Designing a minibinder against a PhnB-like domain-containing protein

Our target is a PhnB-like domain-containing protein from Actinomycetes.

The target sequence: MSAGHVTVTPFLWFDANAEEAIERYLSVFDDAELLSEQRHPDGSLFIGEISVQGQRLTLMNGGPRVCLTDAFSLAVGVETQQEVDTISDGLIAGGGRQGRCGWLVDAFGLSWQVVPTALHRLLGDPDREAAGRAQAAMMAMDRLSIRDLEEAFAARTN

The starting binder: GEEEEEEEEEEEKEEEIEKLLSKTVPDSAKDAQKLMDKVMEIAEGVKVHPALFTMLYLIIKGVQ

Here is the predicted structure of the unmutated complex.
């Protein structure tokens, strides 16, 4: 935590399932941890705070007045296909949905973009024809596949 | 009705953006700017899926 500096923390609104969301995020992200929680007298969660990869998130059960939309999303950069698949599957389980180009809506209404860092490298490669093949492959994908992107990039027309 | 016509227009615009992105591989920041301008013109006043803008962003970032 930076001393004497302004901090910014995403404050996420849920109808009533923030505790389940917290449990899910703690299980999906290896380094995630619960920092604090406040509960109503009946024991139900009011607010929880977690850390994911050093990013603090506040989650609140605030009722149905508003809901999360895809106007806000969390971008997840990962290095391996196992990370892509494990994180995406974990977030979607129980009611979420896989979208295009790494987008997904998790079971609790939060939108995410799970994008392997290899994609940035392939699209930025000086070989523009190879980058173009990776680009075309990306556009046809829902969940991003590192192998398929690299194969498209490397493909030759002999 | 009017809602059905709006949904058809959105699908047509999304297909147009997809075709444009599929055929255009920018070589420079100037080319990327032209691509961005054209996508924004097609999408003007129409609700398109945010993943298309992510695709655009990733393509543009590759040449910056």

Every structure and binding effect we discuss is predicted by computation, not measured in a laboratory.

We begin with L21H, V25N and L52W in the binder, and predicted binding is much weaker than for the starting design, our template. In the template, L21 on the first helix rests against target M139 and makes a backbone hydrogen bond to target Q135. V25, in the following loop, lies against target G132, while L52 on the third helix only grazes target R100. The variant cannot be placed reliably on the target. Making two hydrophobic contacts more polar is a plausible cause, although the bulky tryptophan could also contribute.

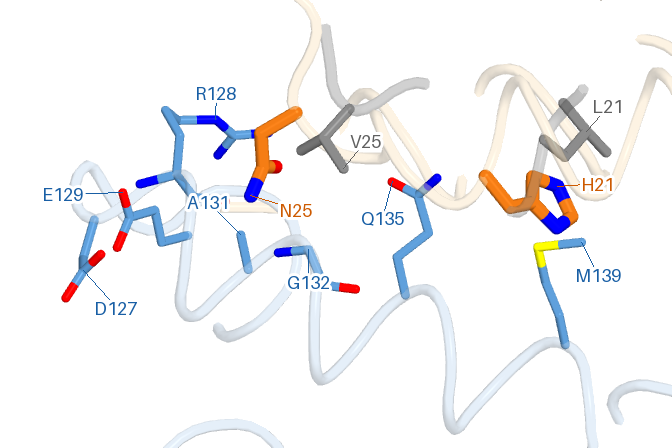
V25N and L21H, overlaid on the template's pose near target G132, Q135 and M139, with old side chains in gray, new ones in orange and target residues in blue. Only one of the repeated predictions is pictured each time, with dashes for its possible hydrogen bonds; the description keeps to bonds found in a majority of the models.

Now take E8K with E18V. This pair is favored by the calculation. Both positions are on the binder's first helix, and position 8 makes no lasting contact before or after. Position 18 gives up a salt bridge with target R100 and instead settles against target M139, while binder P50 gains contact with target D70. An exposed salt bridge competes with water, so covering a methionine with valine may be the better bargain, though E8K could help indirectly. We carry both edits into the template.

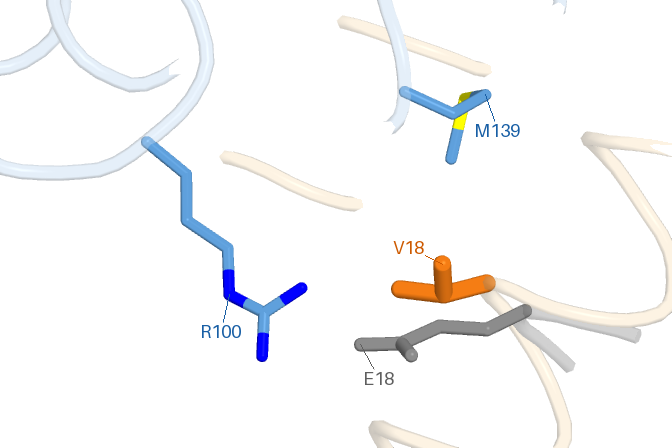
E18V beside target R100 and M139.

Next come L21E and P26R, which are predicted to be very damaging. No dependable binding arrangement emerges. Glutamate brings a charge to the spot where leucine covered target M139. In the binder's loop, P26 made a backbone hydrogen bond to target R128, and replacing it both loosens the backbone and risks setting one arginine against another. Either edit could be responsible.

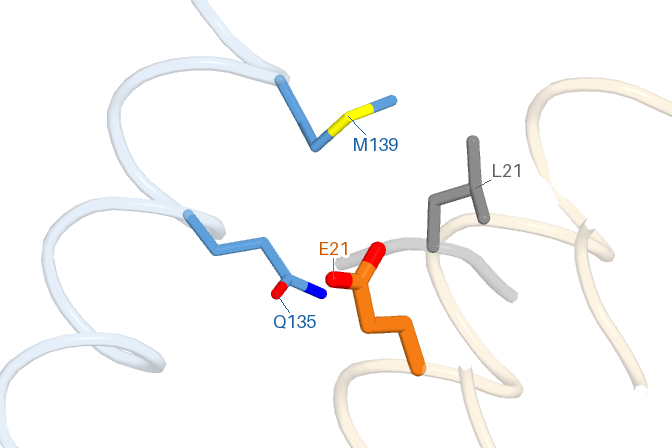
L21E, overlaid on the template's pose, with target Q135 and M139.

With L21V, S22L and L58E, predicted binding is far weaker, and the model is unsure where the binder sits. In the template, binder L21 and S22 both touch target M139, and L58 on the third helix meets target M138. We have shortened one side chain, enlarged its neighbor and put a charge beside a methionine. Any of these could upset a close, largely nonpolar fit.

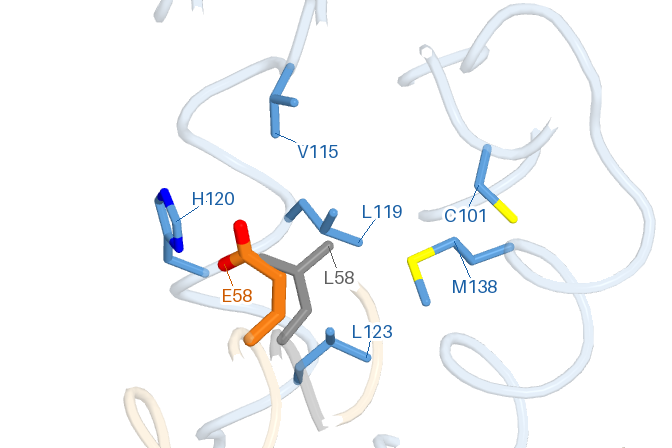
L58E among target L119, H120, L123 and M138.

What about M55F and L58Y, both on the third helix? The calculation strongly disfavors them. Binder M55 reached target R100, C101, M138 and M139, whereas phenylalanine keeps only M138. The tyrosine leaves M138, hydrogen bonds to target Q113 and leans against V115, L119 and H120. Some further contacts appear, but binder T54 loses its bond to Q113 and binder I59 loses touch with M138. The rings seem to displace the helix, so new contacts need not mean a better fit.

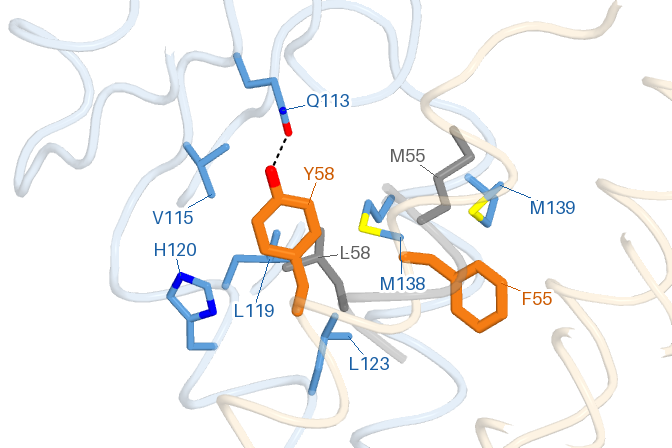
L58Y and M55F with target Q113, V115, L119, H120, M138 and M139.

The variant carrying S22A and G62F has weaker predicted binding. Alanine keeps the contact with target M139 and adds A136. Near the end of the third helix, glycine hardly reached the target, while phenylalanine lies against its H120, L123 and G124. Binder T54 gains contact with target W103, but the hydrogen bonds from binder P26 to target R128 and from T54 to target Q113 disappear, as does binder M55's contact with target R100. Perhaps accommodating the ring shifts the rest of the interface.

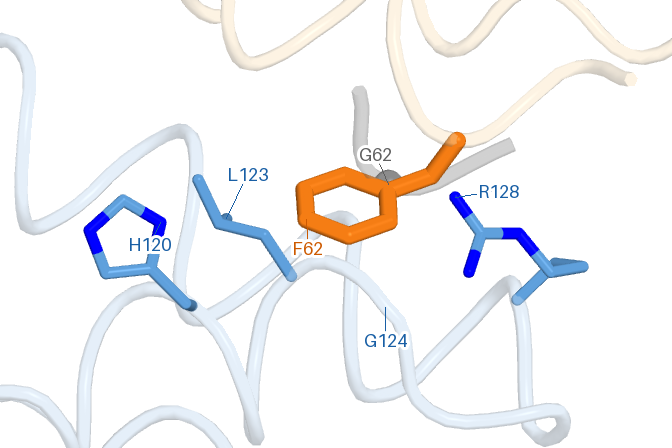
G62F near target H120, L123, G124 and R128.

Consider A51L with K61T, a combination predicted to be highly damaging. Early in the third helix, leucine touches the same target residues as alanine did, R100 and W103. At the far end, threonine loses the lysine's faint contact with target H120. Binder H49 gains a hydrogen bond to target D70, but binder T54 loses its bond to W103, and binder M55 and L58 come away from target R100 and M138, respectively. That pattern suggests leucine acts as a wedge where alanine let the helix lie close.

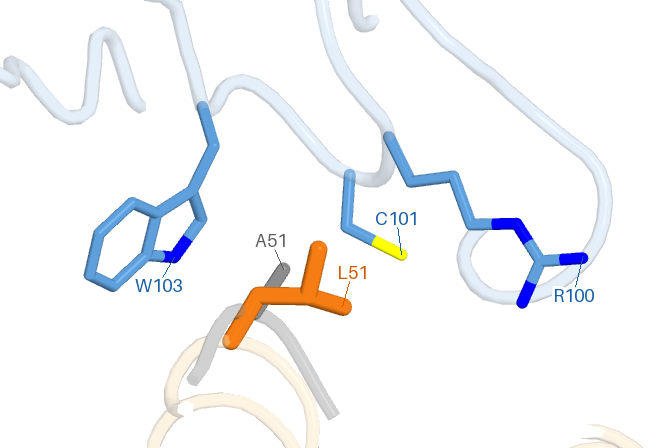
A51L beside target R100, C101 and W103.

P26R paired with P50A is heavily disfavored by the calculation, which finds no convincing complex. Binder P26 held the loop against target R128, and P50 sat against target D70 and W103 at the start of the third helix. Proline restrains the backbone, and its ring fits well against tryptophan. Both prolines may matter, but this variant cannot separate them.

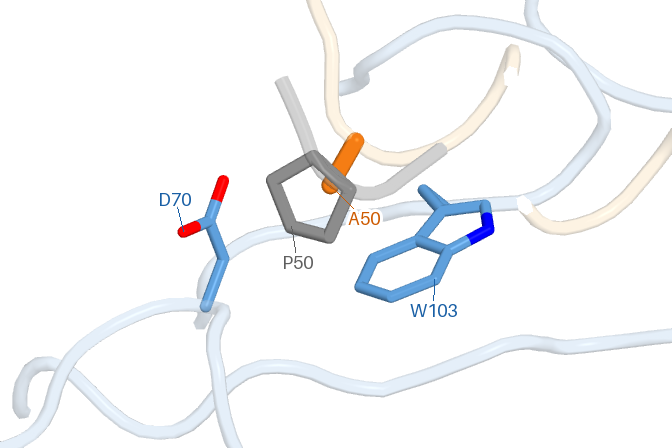
P50A with target D70 and W103.

We turn to A51V and G62N, and predicted binding is much weaker. Valine retains the contacts with target R100 and W103, and asparagine now touches target G124. Binder T54 gains contact with W103 but loses its hydrogen bond to target Q113, and binder M55 separates from target M138. As with leucine, extra bulk at position 51 may disturb how the helix sits, though again a second edit shares the suspicion.

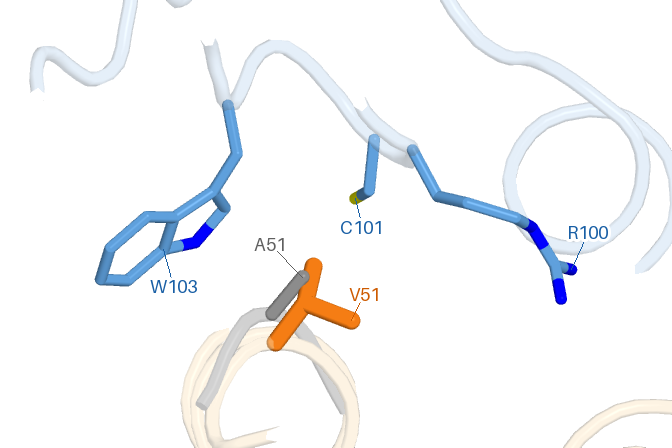
A51V with target R100, C101 and W103.

For S22D with L52F, the predicted effect is damaging. Phenylalanine turns the binder's marginal contact with target R100 into a real one. Aspartate, however, only brushes target A136 and M139, where serine sat against the methionine. A charge beside these nonpolar residues is the more likely liability, and any benefit from the ring does not make up the difference.

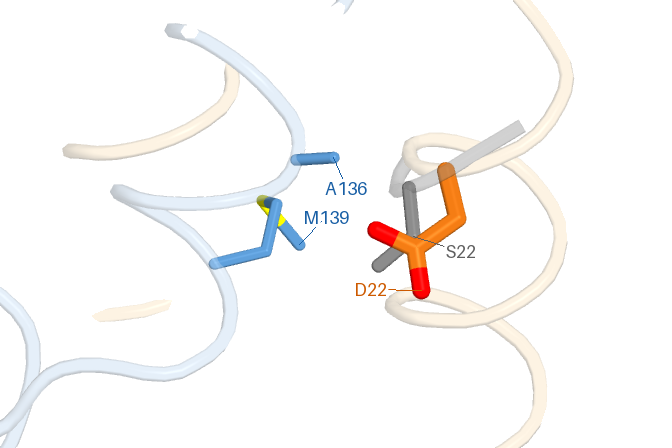
S22D near target A136 and M139.

E14R and T24A together give far weaker predicted binding. On the first helix, position 14 loses a fleeting contact with target R100. In the loop, alanine preserves threonine's backbone hydrogen bond to target Q135, and binder T54 even gains contact with target W103. The contacts do not explain so large a drop. Repulsion between the arginines or a change in loop shape is only a guess.

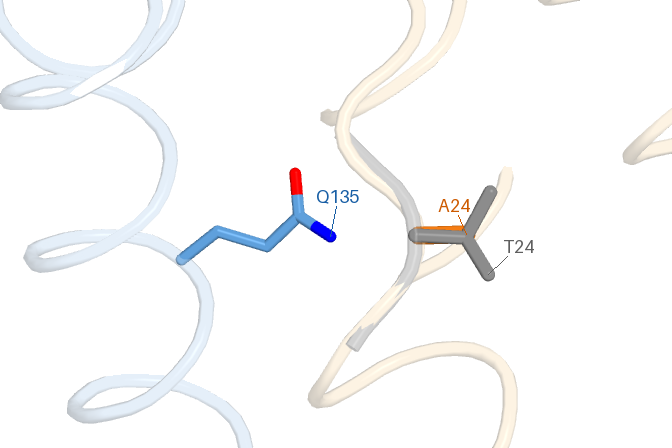
T24A beside target Q135.

Now we combine K19E, L52Y and T54S, and predicted binding is stronger. Position 19 on the first helix stays clear of the target. Tyrosine hydrogen bonds to target R100, which leucine scarcely reached. Serine gives up threonine's bond to target Q113 but keeps the one to W103 and nestles against that ring. Elsewhere, binder S22 meets target A136 and binder H49 bonds to target D70, while binder A51 and M55 leave R100 and binder L58 leaves target M138. The tyrosine hydroxyl, which phenylalanine lacked, and the smaller serine both plausibly help. All three edits join the template.

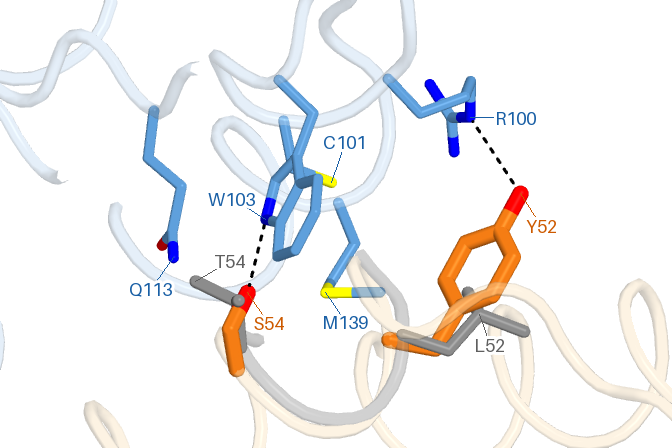
T54S and L52Y with target R100, W103 and Q113.

The calculation strongly disfavors L21S with I59L, and it cannot settle on a bound arrangement. Serine removes most of the nonpolar surface that binder L21 offered target M139. On the third helix, I59 fitted against target Q135 and M138, and leucine has the same size but branches differently. Shape may matter there, although the serine alone might account for the result.

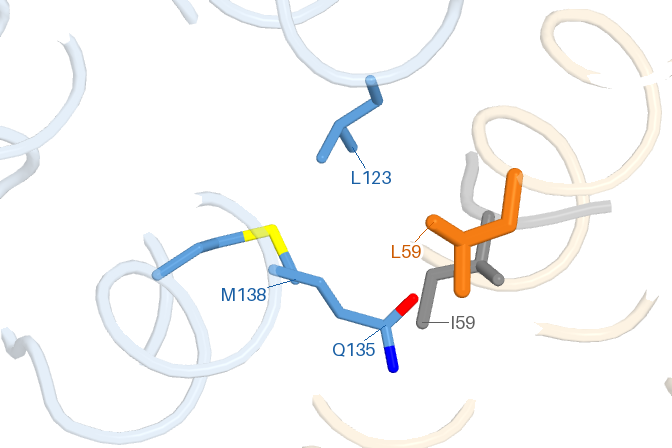
I59L with target L123, Q135 and M138.

Next, P50V and I59E are predicted to be severely damaging, leaving no trustworthy placement of the binder. Valine removes the proline ring that met target D70 and W103, and glutamate puts a charge where isoleucine covered target M138. Both ends of the third helix's contact surface change at once, so we cannot assign the loss to one.

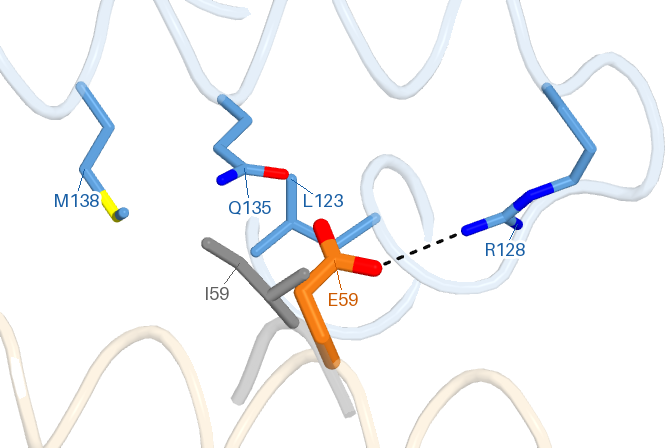
I59E near target L123, R128, Q135 and M138.

When we make L21E and I59F, predicted binding is far weaker, and the binder's position is again uncertain. Glutamate is a poor chemical match for target M139, and phenylalanine may be too large for the space beside target Q135 and M138. Both template residues meet Q135, so these edits may disturb the same patch from two sides.

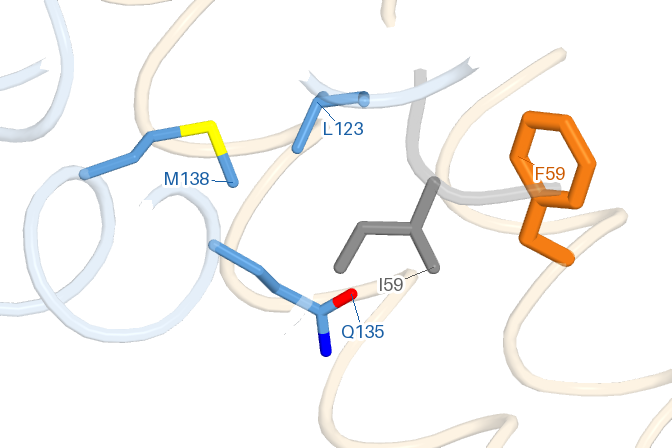
I59F, overlaid on the template's pose, with target L123, Q135 and M138.

D27N with M55A is predicted to be advantageous. In the loop, asparagine lies against target R128 just as aspartate did, so that contact does not need a negative charge. On the third helix, alanine keeps target C101 and M139 and lets go of M138, while binder A51 regains target R100. A small side chain may let the helix sit more snugly, although neither edit is tested alone. Both go into the template.

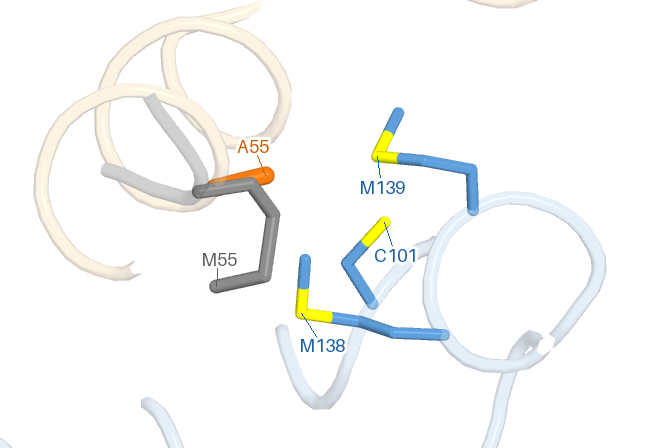
M55A with target C101, M138 and M139.

E6K and H49D are predicted to be tolerated, with essentially no change. Position 6 is away from the interface. Just before the third helix, H49 hydrogen bonded to target D70 and touched W103, whereas aspartate merely skims target R100. Binder Y52 gains target C101 and M139 as binder A55 loses C101, so the changes may cancel. We keep the template.

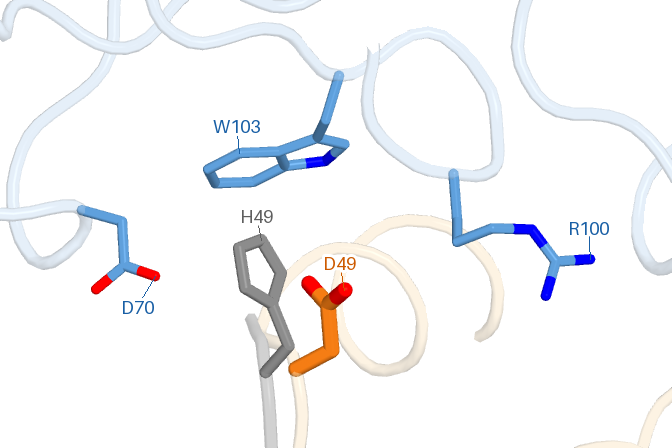
H49D with target D70, R100 and W103.

Pairing A32G with H49D leaves predicted binding about the same. Position 32 on the second helix makes no lasting target contact, and we see the same loss of histidine contacts and the same shifts at binder Y52 and A55. Two similar results suggest that this histidine is dispensable. The template is unchanged.

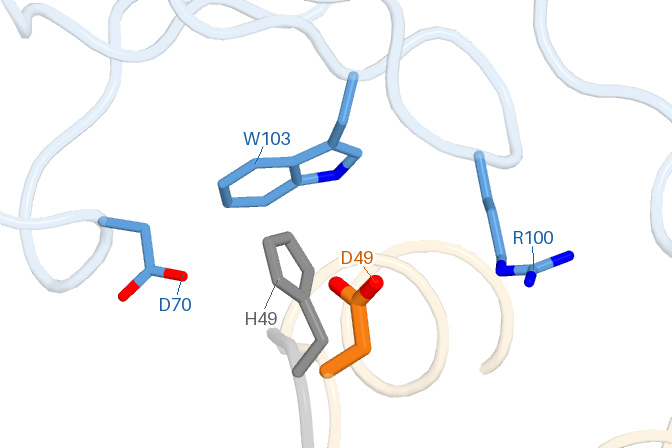
H49D, from the variant with A32G, beside target D70, R100 and W103.

N27S with A55V is disfavored by the calculation. Serine hardly reaches target R128, which asparagine touched. Valine keeps target C101 and M139 and adds M138. Binder S22 moves from target A136 to M139, which binder Y52 also gains. The loosened loop contact may outweigh these additions, or the branched valine may sit less comfortably in the helix than alanine.

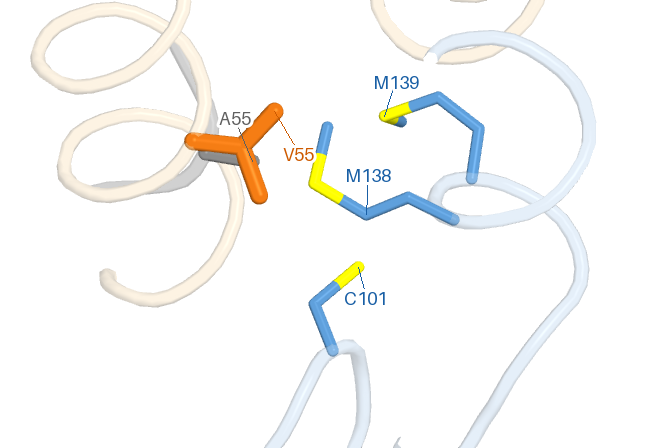
A55V with target C101, M138 and M139.

The best design therefore carries E8K, E18V, K19E, D27N, L52Y, T54S and M55A. Its predicted binding is much stronger than that of the starting design, and its interface is modelled with confidence.

Its sequence: GEEEEEEKEEEEKEEEIVELLSKTVPNSAKDAQKLMDKVMEIAEGVKVHPAYFSALYLIIKGVQ

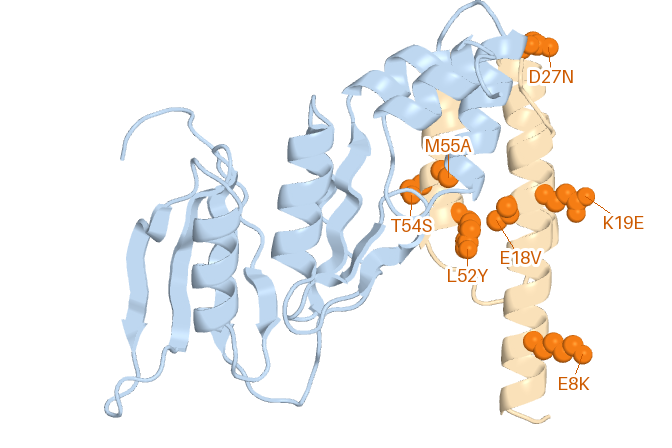
The whole final complex, with the target in pale blue, the binder in pale orange and side chains that differ from the start as orange spheres.

So what does this target want? The predictions favor nonpolar cover for its methionines, with binder V18 and L21 against M139 and binder I59 against M138. They favor a binder loop whose T24 and P26 make backbone hydrogen bonds to target Q135 and R128, supported by V25 and N27. Along the third helix, they favor P50 against target W103, small residues at 51, 54 and 55, and a tyrosine at 52 that can hydrogen bond to target R100. Binder position 49 has room for variation.

The predictions argue against charges at binder positions 21, 22, 58 and 59, against replacing P26 or P50, and against extra bulk at 51, 55 or 62. Because the edits came in groups, these are inferences, but together they point to a close, well-shaped fit over simply adding contacts.